# Designing a nanobody against a Pseudomonas acetyltransferase

Target, an acetyltransferase from Pseudomonas: MSNPMPLLDLRLATTTDQPFLDQLYRSTREDLLLLGDTPAIEGLITLQQQVQDKGYRSQFPDARHLLLWQNGQPVARLVIDETLDRLHIVDLTVLATERSQGYGTILLRWAQAQASAAGIALELNVRRFNQGAQRLYLKLGFQRIGGDEVSDHMRWQG

Starting nanobody, numbered sequentially rather than by an antibody scheme: EVQLVESGGGLVQAGESLRLSCAASGSIDDSVRVGWYRQPPGKQREGVAAIPSPGRKKYAESVKGRFAISKANAKNTVYLQMNSLRPEDTAVYYCKVGENPGYYWGQGTQVTVSS

Predicted starting complex, target first:
Amino acid sequence: MSNPMPLLDLRLATTTDQPFLDQLYRSTREDLLLLGDTPAIEGLITLQQQVQDKGYRSQFPDARHLLLWQNGQPVARLVIDETLDRLHIVDLTVLATERSQGYGTILLRWAQAQASAAGIALELNVRRFNQGAQRLYLKLGFQRIGGDEVSDHMRWQG
Amino acid sequence: EVQLVESGGGLVQAGESLRLSCAASGSIDDSVRVGWYRQPPGKQREGVAAIPSPGRKKYAESVKGRFAISKANAKNTVYLQMNSLRPEDTAVYYCKVGENPGYYWGQGTQVTVSS
Repeated sequence: MSNPMPLLDLRLATTTDQPFLDQLYRSTREDLLLLGDTPAIEGLITLQQQVQDKGYRSQFPDARHLLLWQNGQPVARLVIDETLDRLHIVDLTVLATERSQGYGTILLRWAQAQASAAGIALELNVRRFNQGAQRLYLKLGFQRIGGDEVSDHMRWQG
Repeated sequence: EVQLVESGGGLVQAGESLRLSCAASGSIDDSVRVGWYRQPPGKQREGVAAIPSPGRKKYAESVKGRFAISKANAKNTVYLQMNSLRPEDTAVYYCKVGENPGYYWGQGTQVTVSS
């Protein structure tokens, strides 16, 4: 078994990546875009993105915002927070036009490898209605360990 | 690839101090994440101390007030000052240095604290 150079092109997001981050968030808001592609809807999307970003920075000030690059273009973001006893996936988002290319699985496997190397668990929260993500996490060996009315808390140990 | 070499371990009596060093072959600047982990006999590796970002230090509850992590960027070295050592601090101690996106680990240094 060879030990190749890292094949995954993950980079820490910088301010020059803001256009991609805007595109990425917008691609998750088709629910709002169904109401129309108007300046008011675009303003609402921008506001909600800002609220999410401020929330992540407030709740997870040490989290890394990593972008997956493929063919010279960013295609996904992984927001990951590490404490001494766990690795937490705060957010994993794949650009809508790049979904079903396996990028979510690639990022999850990378995160599992990081947690395994550190001897800590990998954890995340997932909305109960997001059945596709739930199936993927179960397939990758995550287990439900808790939750609330709208989300399950899942954990993987290698 | 970054190479990490821990040193400063050994056998000490309870209550004594040790200072662990981790020399890195690559540059360590303010943006480089660093940490110390340990693996007690028969147990899984556990986190001890980290500097996840500039100006922020984190410690396991079991070592708060006794251990201090630091890094000397000019020497490419990470330190762990361990004071008031206890027998339960016995473990192989590993340095971890994060250069985005991943991490590098040292080979470990043994610390044994006798009562």

All structures and binding outcomes here are computed, not measured in experiments.

1. What does Lys58Arg/Tyr103Ala do to the starting nanobody? Predicted binding is far weaker. Originally, Lys58 in CDR2 forms a salt bridge with target Asp62, while Tyr103 in CDR3 hydrogen-bonds to target Glu82 and rests against target Gln114. The variant cannot be placed reliably. Arginine keeps the charge whereas alanine loses both ring and hydroxyl, so position 103 is the likelier cause, though neither replacement is tested alone. The starting sequence remains the working design.

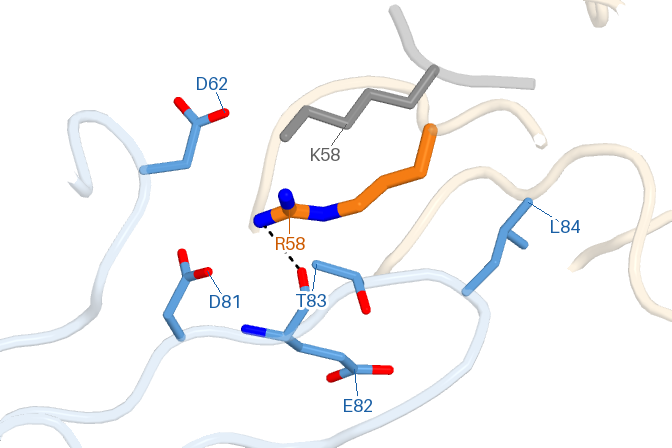
Lys58Arg near target Asp62, Thr83 and Leu84, with the old side chain gray, the new one orange and target residues blue. Throughout, dashed lines are the polar contacts of just the one model drawn; the text goes by what most predictions agree on, which may be fewer bonds.

2. How does Arg33Asp/Pro52Tyr/Tyr103Lys fare? It is predicted to be severely damaging and is dropped. Arg33 in CDR1 lies against the like-charged target Arg64, so aspartate might seem a better partner. But the set also puts a bulky ring where binder Pro52 meets target Asp62, and removes the tyrosine that bonds to target Glu82. Without a trustworthy model of the complex, these effects cannot be separated.

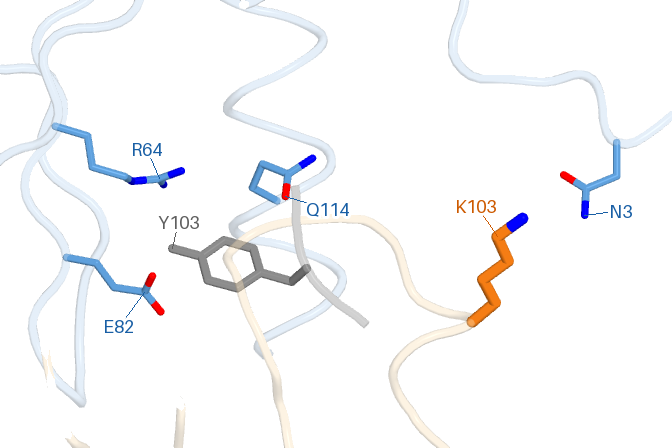
Tyr103Lys, with the variant laid onto the earlier design's pose, near target Arg64, Glu82 and Gln114.

3. What follows from Pro101Leu in CDR3? The modelled interface improves, and this becomes the working design. Proline contacts target Leu10 and Trp110, with a backbone hydrogen bond to target Arg64. Leucine instead lies against target Leu66 and Trp110, and its backbone bonds to target Gln114. Binder Trp105 also gains a bond to the backbone of target Ala117. A better fit to this hydrophobic patch probably outweighs the polar links lost by binder Tyr37, Lys58 and Asn100.

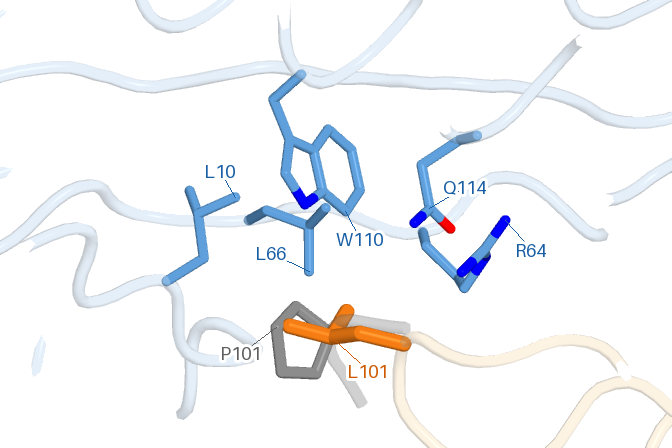
Pro101Leu among target Leu10, Leu66, Trp110 and Gln114.

4. Does the charge reversal Lys58Glu matter? It is predicted to be neutral and is not kept. The lysine now only grazes the target, so there is no salt bridge to lose. Glutamate settles against target Leu84, and binder Arg33 moves from target Arg64 to target Glu82 and Thr83, without a net gain.

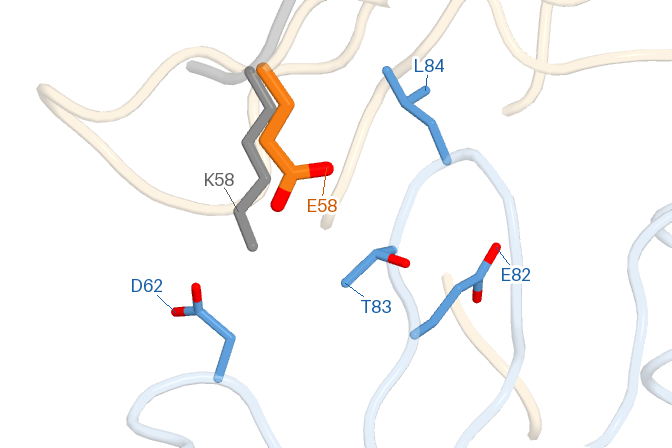
Lys58Glu beside target Asp62, Glu82, Thr83 and Leu84.

5. What is the effect of Pro54Gly/Lys57Ile in CDR2? Predicted binding is about the same, so the working design stands. Neither original residue has a lasting contact, and the isoleucine finds none either. Glycine comes just within reach of target Asp62, while binder Ser53 loses its hydrogen bond to that residue.

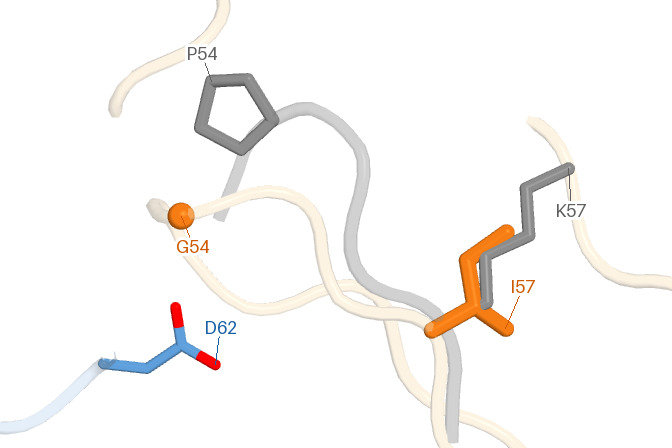
Pro54Gly/Lys57Ile near target Asp62, with the old binder laid onto the new pose.

6. And if the pair is Pro52Thr/Pro54Gly? By the model, this design is more likely to bind, and both replacements are carried forward. Thr52 keeps proline's contact with target Asp62 and adds a hydrogen bond. The backbone of binder Gly54 bonds to the same aspartate, although the bond from binder Ser53 is lost. Proline cannot donate a hydrogen bond, so the new residues plausibly suit a carboxylate better. Since the glycine brings no gain in trial 5, the threonine or the combination seems responsible.

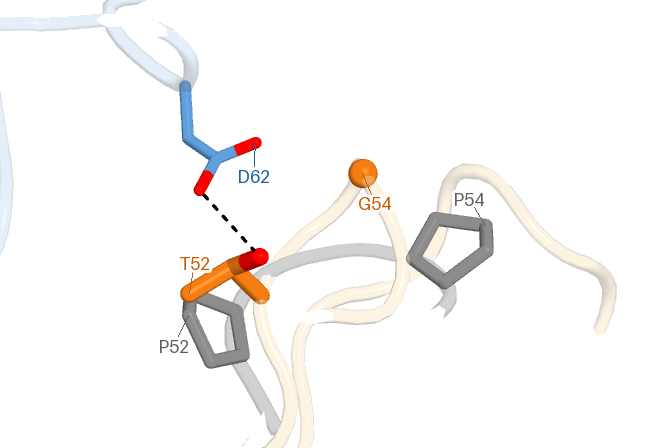
Pro52Thr/Pro54Gly beside target Asp62.

7. How does the interface respond to Arg56Asn/Asn100Ile? It deteriorates sharply in the model, and the pair is discarded. Arg56 in CDR2 lies along target Pro61 and Asp62, forming a salt bridge with the latter; asparagine holds neither. In CDR3, Ile100 trades a backbone bond to target Arg64 for contacts with target Arg64, Ile80, Leu87 and Trp110. Binder Glu99 gains a salt bridge to target Arg64, but binder Tyr37 loses its bond to the backbone of target Leu84. Either the missing arginine or this rearrangement could be the cause.

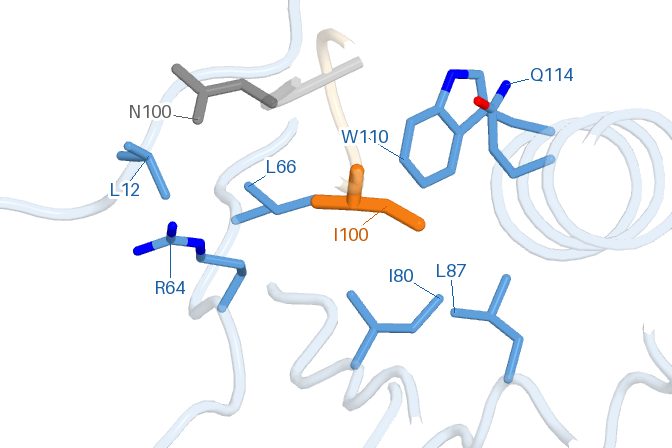
Asn100Ile among target Arg64, Ile80, Leu87 and Trp110.

8. What comes of Gly98Thr/Asn100Ile/Tyr103Val, all in CDR3? The set is predicted to be beneficial and joins the working design. Thr98 hydrogen-bonds to target Glu82, where glycine offered nothing. Val103 gives up tyrosine's bonds to target Arg64 and Glu82 but stays against the target helix at Ala117 and Ala118. Ile100 reaches target Leu12 while keeping the backbone bond to Arg64, and binder Arg33 leaves that like charge for target Glu82 and Thr83. Threonine may be taking over the tyrosine's polar role, though no single replacement can be credited.

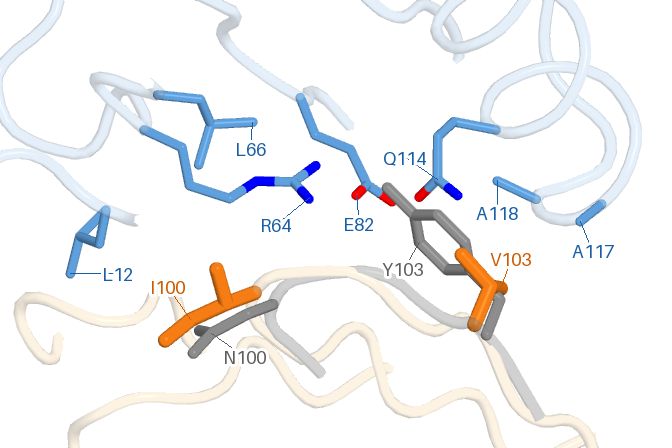
Tyr103Val and Asn100Ile with target Leu12, Arg64, Glu82, Ala117 and Ala118.

9. Where does Arg33Thr/Thr52Asp/Thr98Tyr lead? Predicted binding is much weaker, and the working design is unchanged. Binder Arg33 and Thr98 both hold target Glu82, and binder Thr52 bonds to target Asp62. No dependable arrangement emerges for the variant, but chemistry suggests possible costs: a lost salt bridge, one carboxylate beside another, and a large ring in a site that fits threonine.

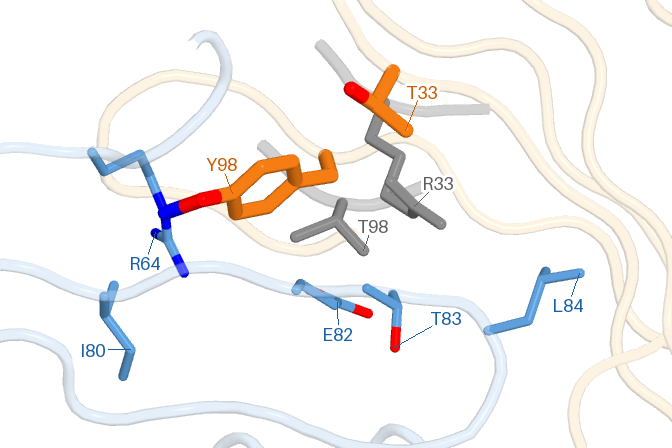
Thr98Tyr and Arg33Thr near target Arg64, Glu82 and Thr83.

10. What happens with Ile28Thr/Lys58Glu? The pair is predicted to be advantageous and is adopted. Where lysine only brushes target Leu84, glutamate lies against target Thr83 and Leu84 and accepts a hydrogen bond from the Leu84 backbone. Binder Val32 and Lys96 gain contacts with target Arg64 and Ala118 respectively, while binder Gly54 loses its bond to target Asp62. Lys58Glu alone is neutral in trial 4, so either the intervening changes let it help, or Thr28 in CDR1 contributes despite having no steady contact.

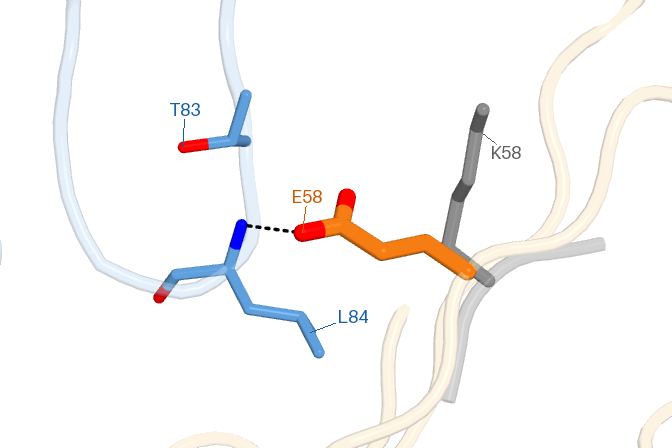
Lys58Glu beside target Thr83 and Leu84.

11. How does Glu58Trp/Leu101Thr compare? The modelled interface deteriorates, so neither is kept. Tryptophan still meets target Leu84 but loses the backbone bond and the contact with target Thr83. Threonine retains target Trp110 and Gln114 but no longer reaches target Leu10 or Leu66, as might be expected of a shorter, more polar side chain. Either loss could matter.

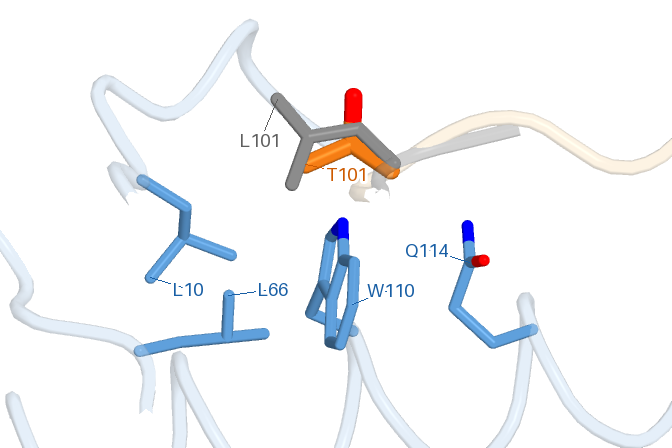
Leu101Thr among target Leu10, Leu66, Trp110 and Gln114.

12. What about a larger side chain, as in Leu101Trp? The model rates this variant less likely to bind, and leucine stays. Tryptophan contacts only target Leu10, giving up target Leu66 and Trp110 and the backbone bond to target Gln114. The rigid ring is probably too large to sit as leucine does, so hydrophobicity alone seems insufficient.

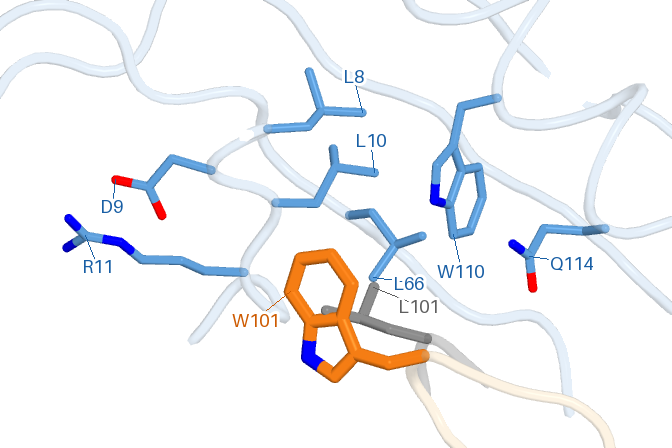
Leu101Trp near target Leu10, Leu66, Trp110 and Gln114.

13. What does Arg56Gln do alone? It is predicted to be tolerated, with no real change, and is not adopted. Arginine's salt bridge to target Asp62 and contact with target Pro61 give way to a glancing touch on Asp62. The bridge therefore appears to contribute little here, which cautions against blaming trial 7 on its loss alone.

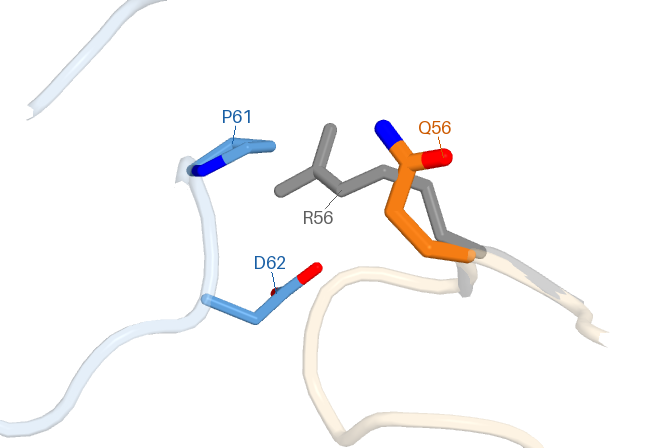
Arg56Gln beside target Pro61 and Asp62.

14. How does Glu58Leu affect the design? It is predicted to be deleterious, so glutamate remains. Leucine touches target Leu84 but cannot hydrogen-bond to its backbone, and both it and binder Arg33 lose contact with target Thr83. This single replacement suggests that a polar group serves position 58 better than nonpolar contact alone.

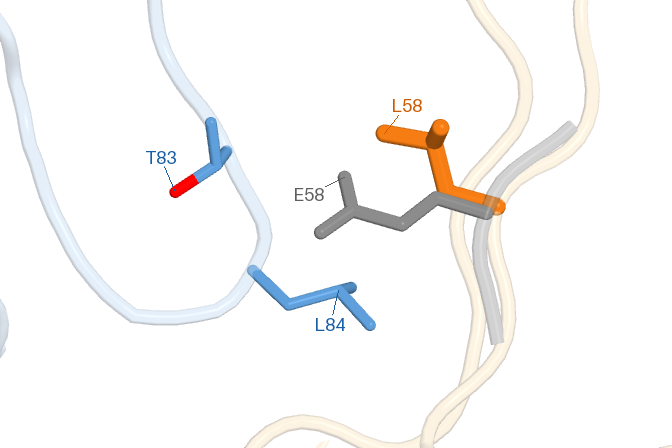
Glu58Leu beside target Thr83 and Leu84.

15. What is the result of Lys96Ile/Thr98Leu in CDR3? The design is far less likely to bind, by the model, and is set aside. Lys96 forms a salt bridge with target Glu82 and bonds to the backbone of target Ala118, while Thr98 also bonds to that glutamate. The variant has no reliable placement. Its aliphatic side chains presumably deprive the carboxylate of partners, though their individual shares are unknown.

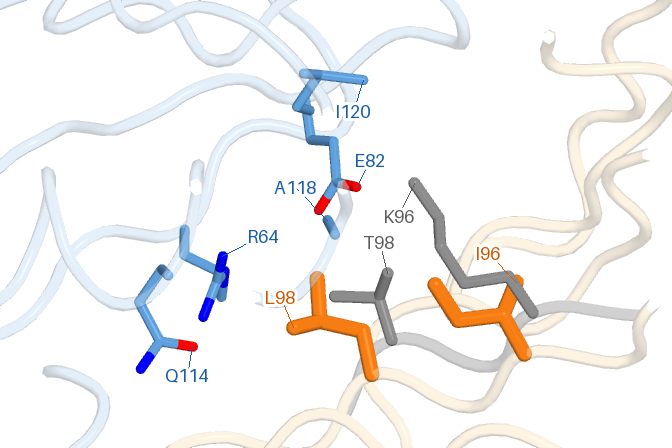
Lys96Ile/Thr98Leu near target Arg64, Glu82 and Ala118.

16. How does Arg56Leu/Glu58Met turn out? Predicted binding is weaker, and the pair is dropped. Leucine loses the salt bridge and only skims target Asp62. Methionine preserves contact with target Thr83 and Leu84 but lacks the backbone hydrogen bond. Given trials 13 and 14, that bond is the more plausible loss, although this pair does not isolate it.

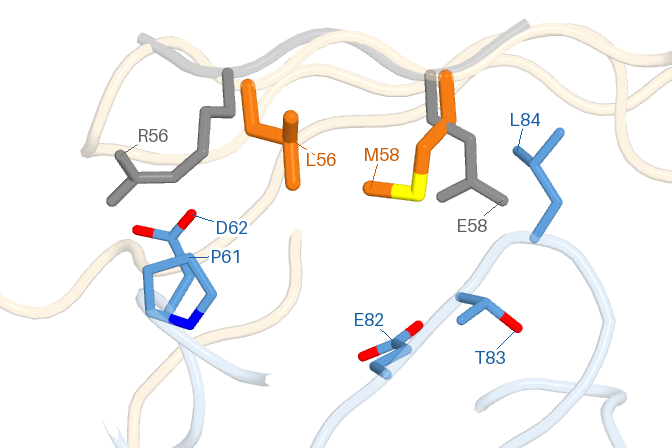
Glu58Met and Arg56Leu with target Pro61, Asp62, Thr83 and Leu84.

17. What does Tyr59Leu/Glu99Tyr bring? The modelled interface is about as good as before, and the working design is retained. Either residue at binder position 59, in CDR2, scarcely reaches target Leu84. Binder position 99 bonds to target Arg64 through its backbone, which tyrosine does too. That probably explains the indifference, despite binder Thr98 sitting less snugly against target Glu82.

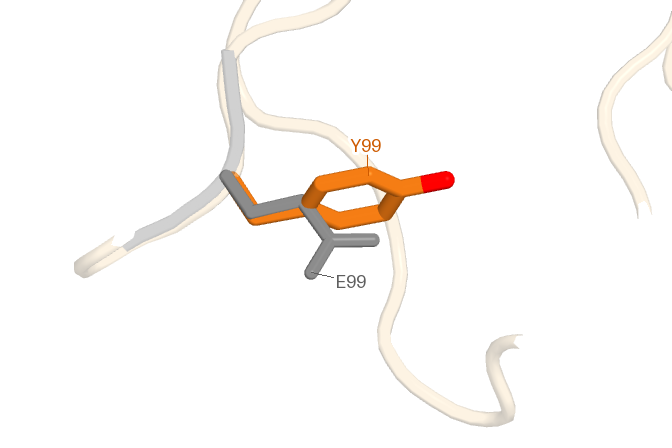
Glu99Tyr, with no target residue close enough to be drawn.

The best design overall is the one from trial 10, carrying Ile28Thr/Pro52Thr/Pro54Gly/Lys58Glu/Gly98Thr/Asn100Ile/Pro101Leu/Tyr103Val. Its predicted binding is far stronger than the starting nanobody's, and its interface is modelled with confidence.

Its sequence is: EVQLVESGGGLVQAGESLRLSCAASGSTDDSVRVGWYRQPPGKQREGVAAITSGGRKEYAESVKGRFAISKANAKNTVYLQMNSLRPEDTAVYYCKVTEILGVYWGQGTQVTVSS

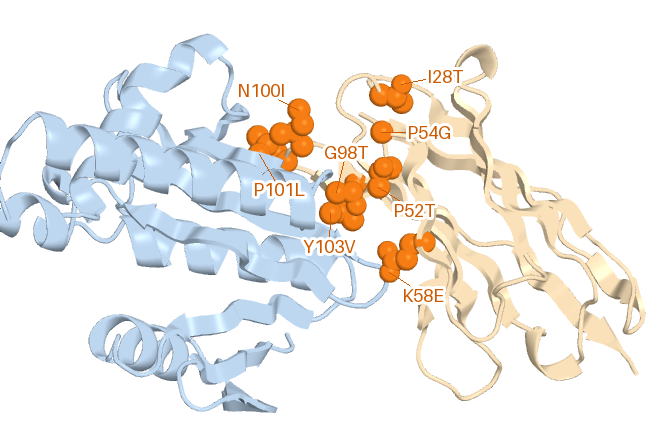
The whole final complex, with the target pale blue, the binder pale orange and side chains that differ from the start as orange spheres.

The predictions favor polar partners for the target's acidic residues. Target Glu82 is held by the binder's positive Arg33 and Lys96 and its small hydrogen-bonding Thr98. Target Asp62 is met by binder Thr52 and Arg56, though glutamine is tolerated at 56. At binder position 58, the model prefers a glutamate that bonds to the backbone of target Leu84, as framework Tyr37 also does.

On the hydrophobic surface, the predictions favor medium-sized aliphatic side chains. The clearest case is binder Leu101 against target Leu10, Leu66 and Trp110. Binder Ile100 covers target Leu12, and binder Val103 and Trp105 cover target Ala117 and Ala118. Target Arg64 is bonded through the CDR3 backbone, with binder Arg33 turned away from it.

The model disfavors tryptophan at binder position 101 and leucine at 58. Less directly, because the evidence comes from combined replacements, it also argues against other nonpolar residues at 58, a small polar residue at 101, an acid at 52, and stripping target Glu82 of its polar partners.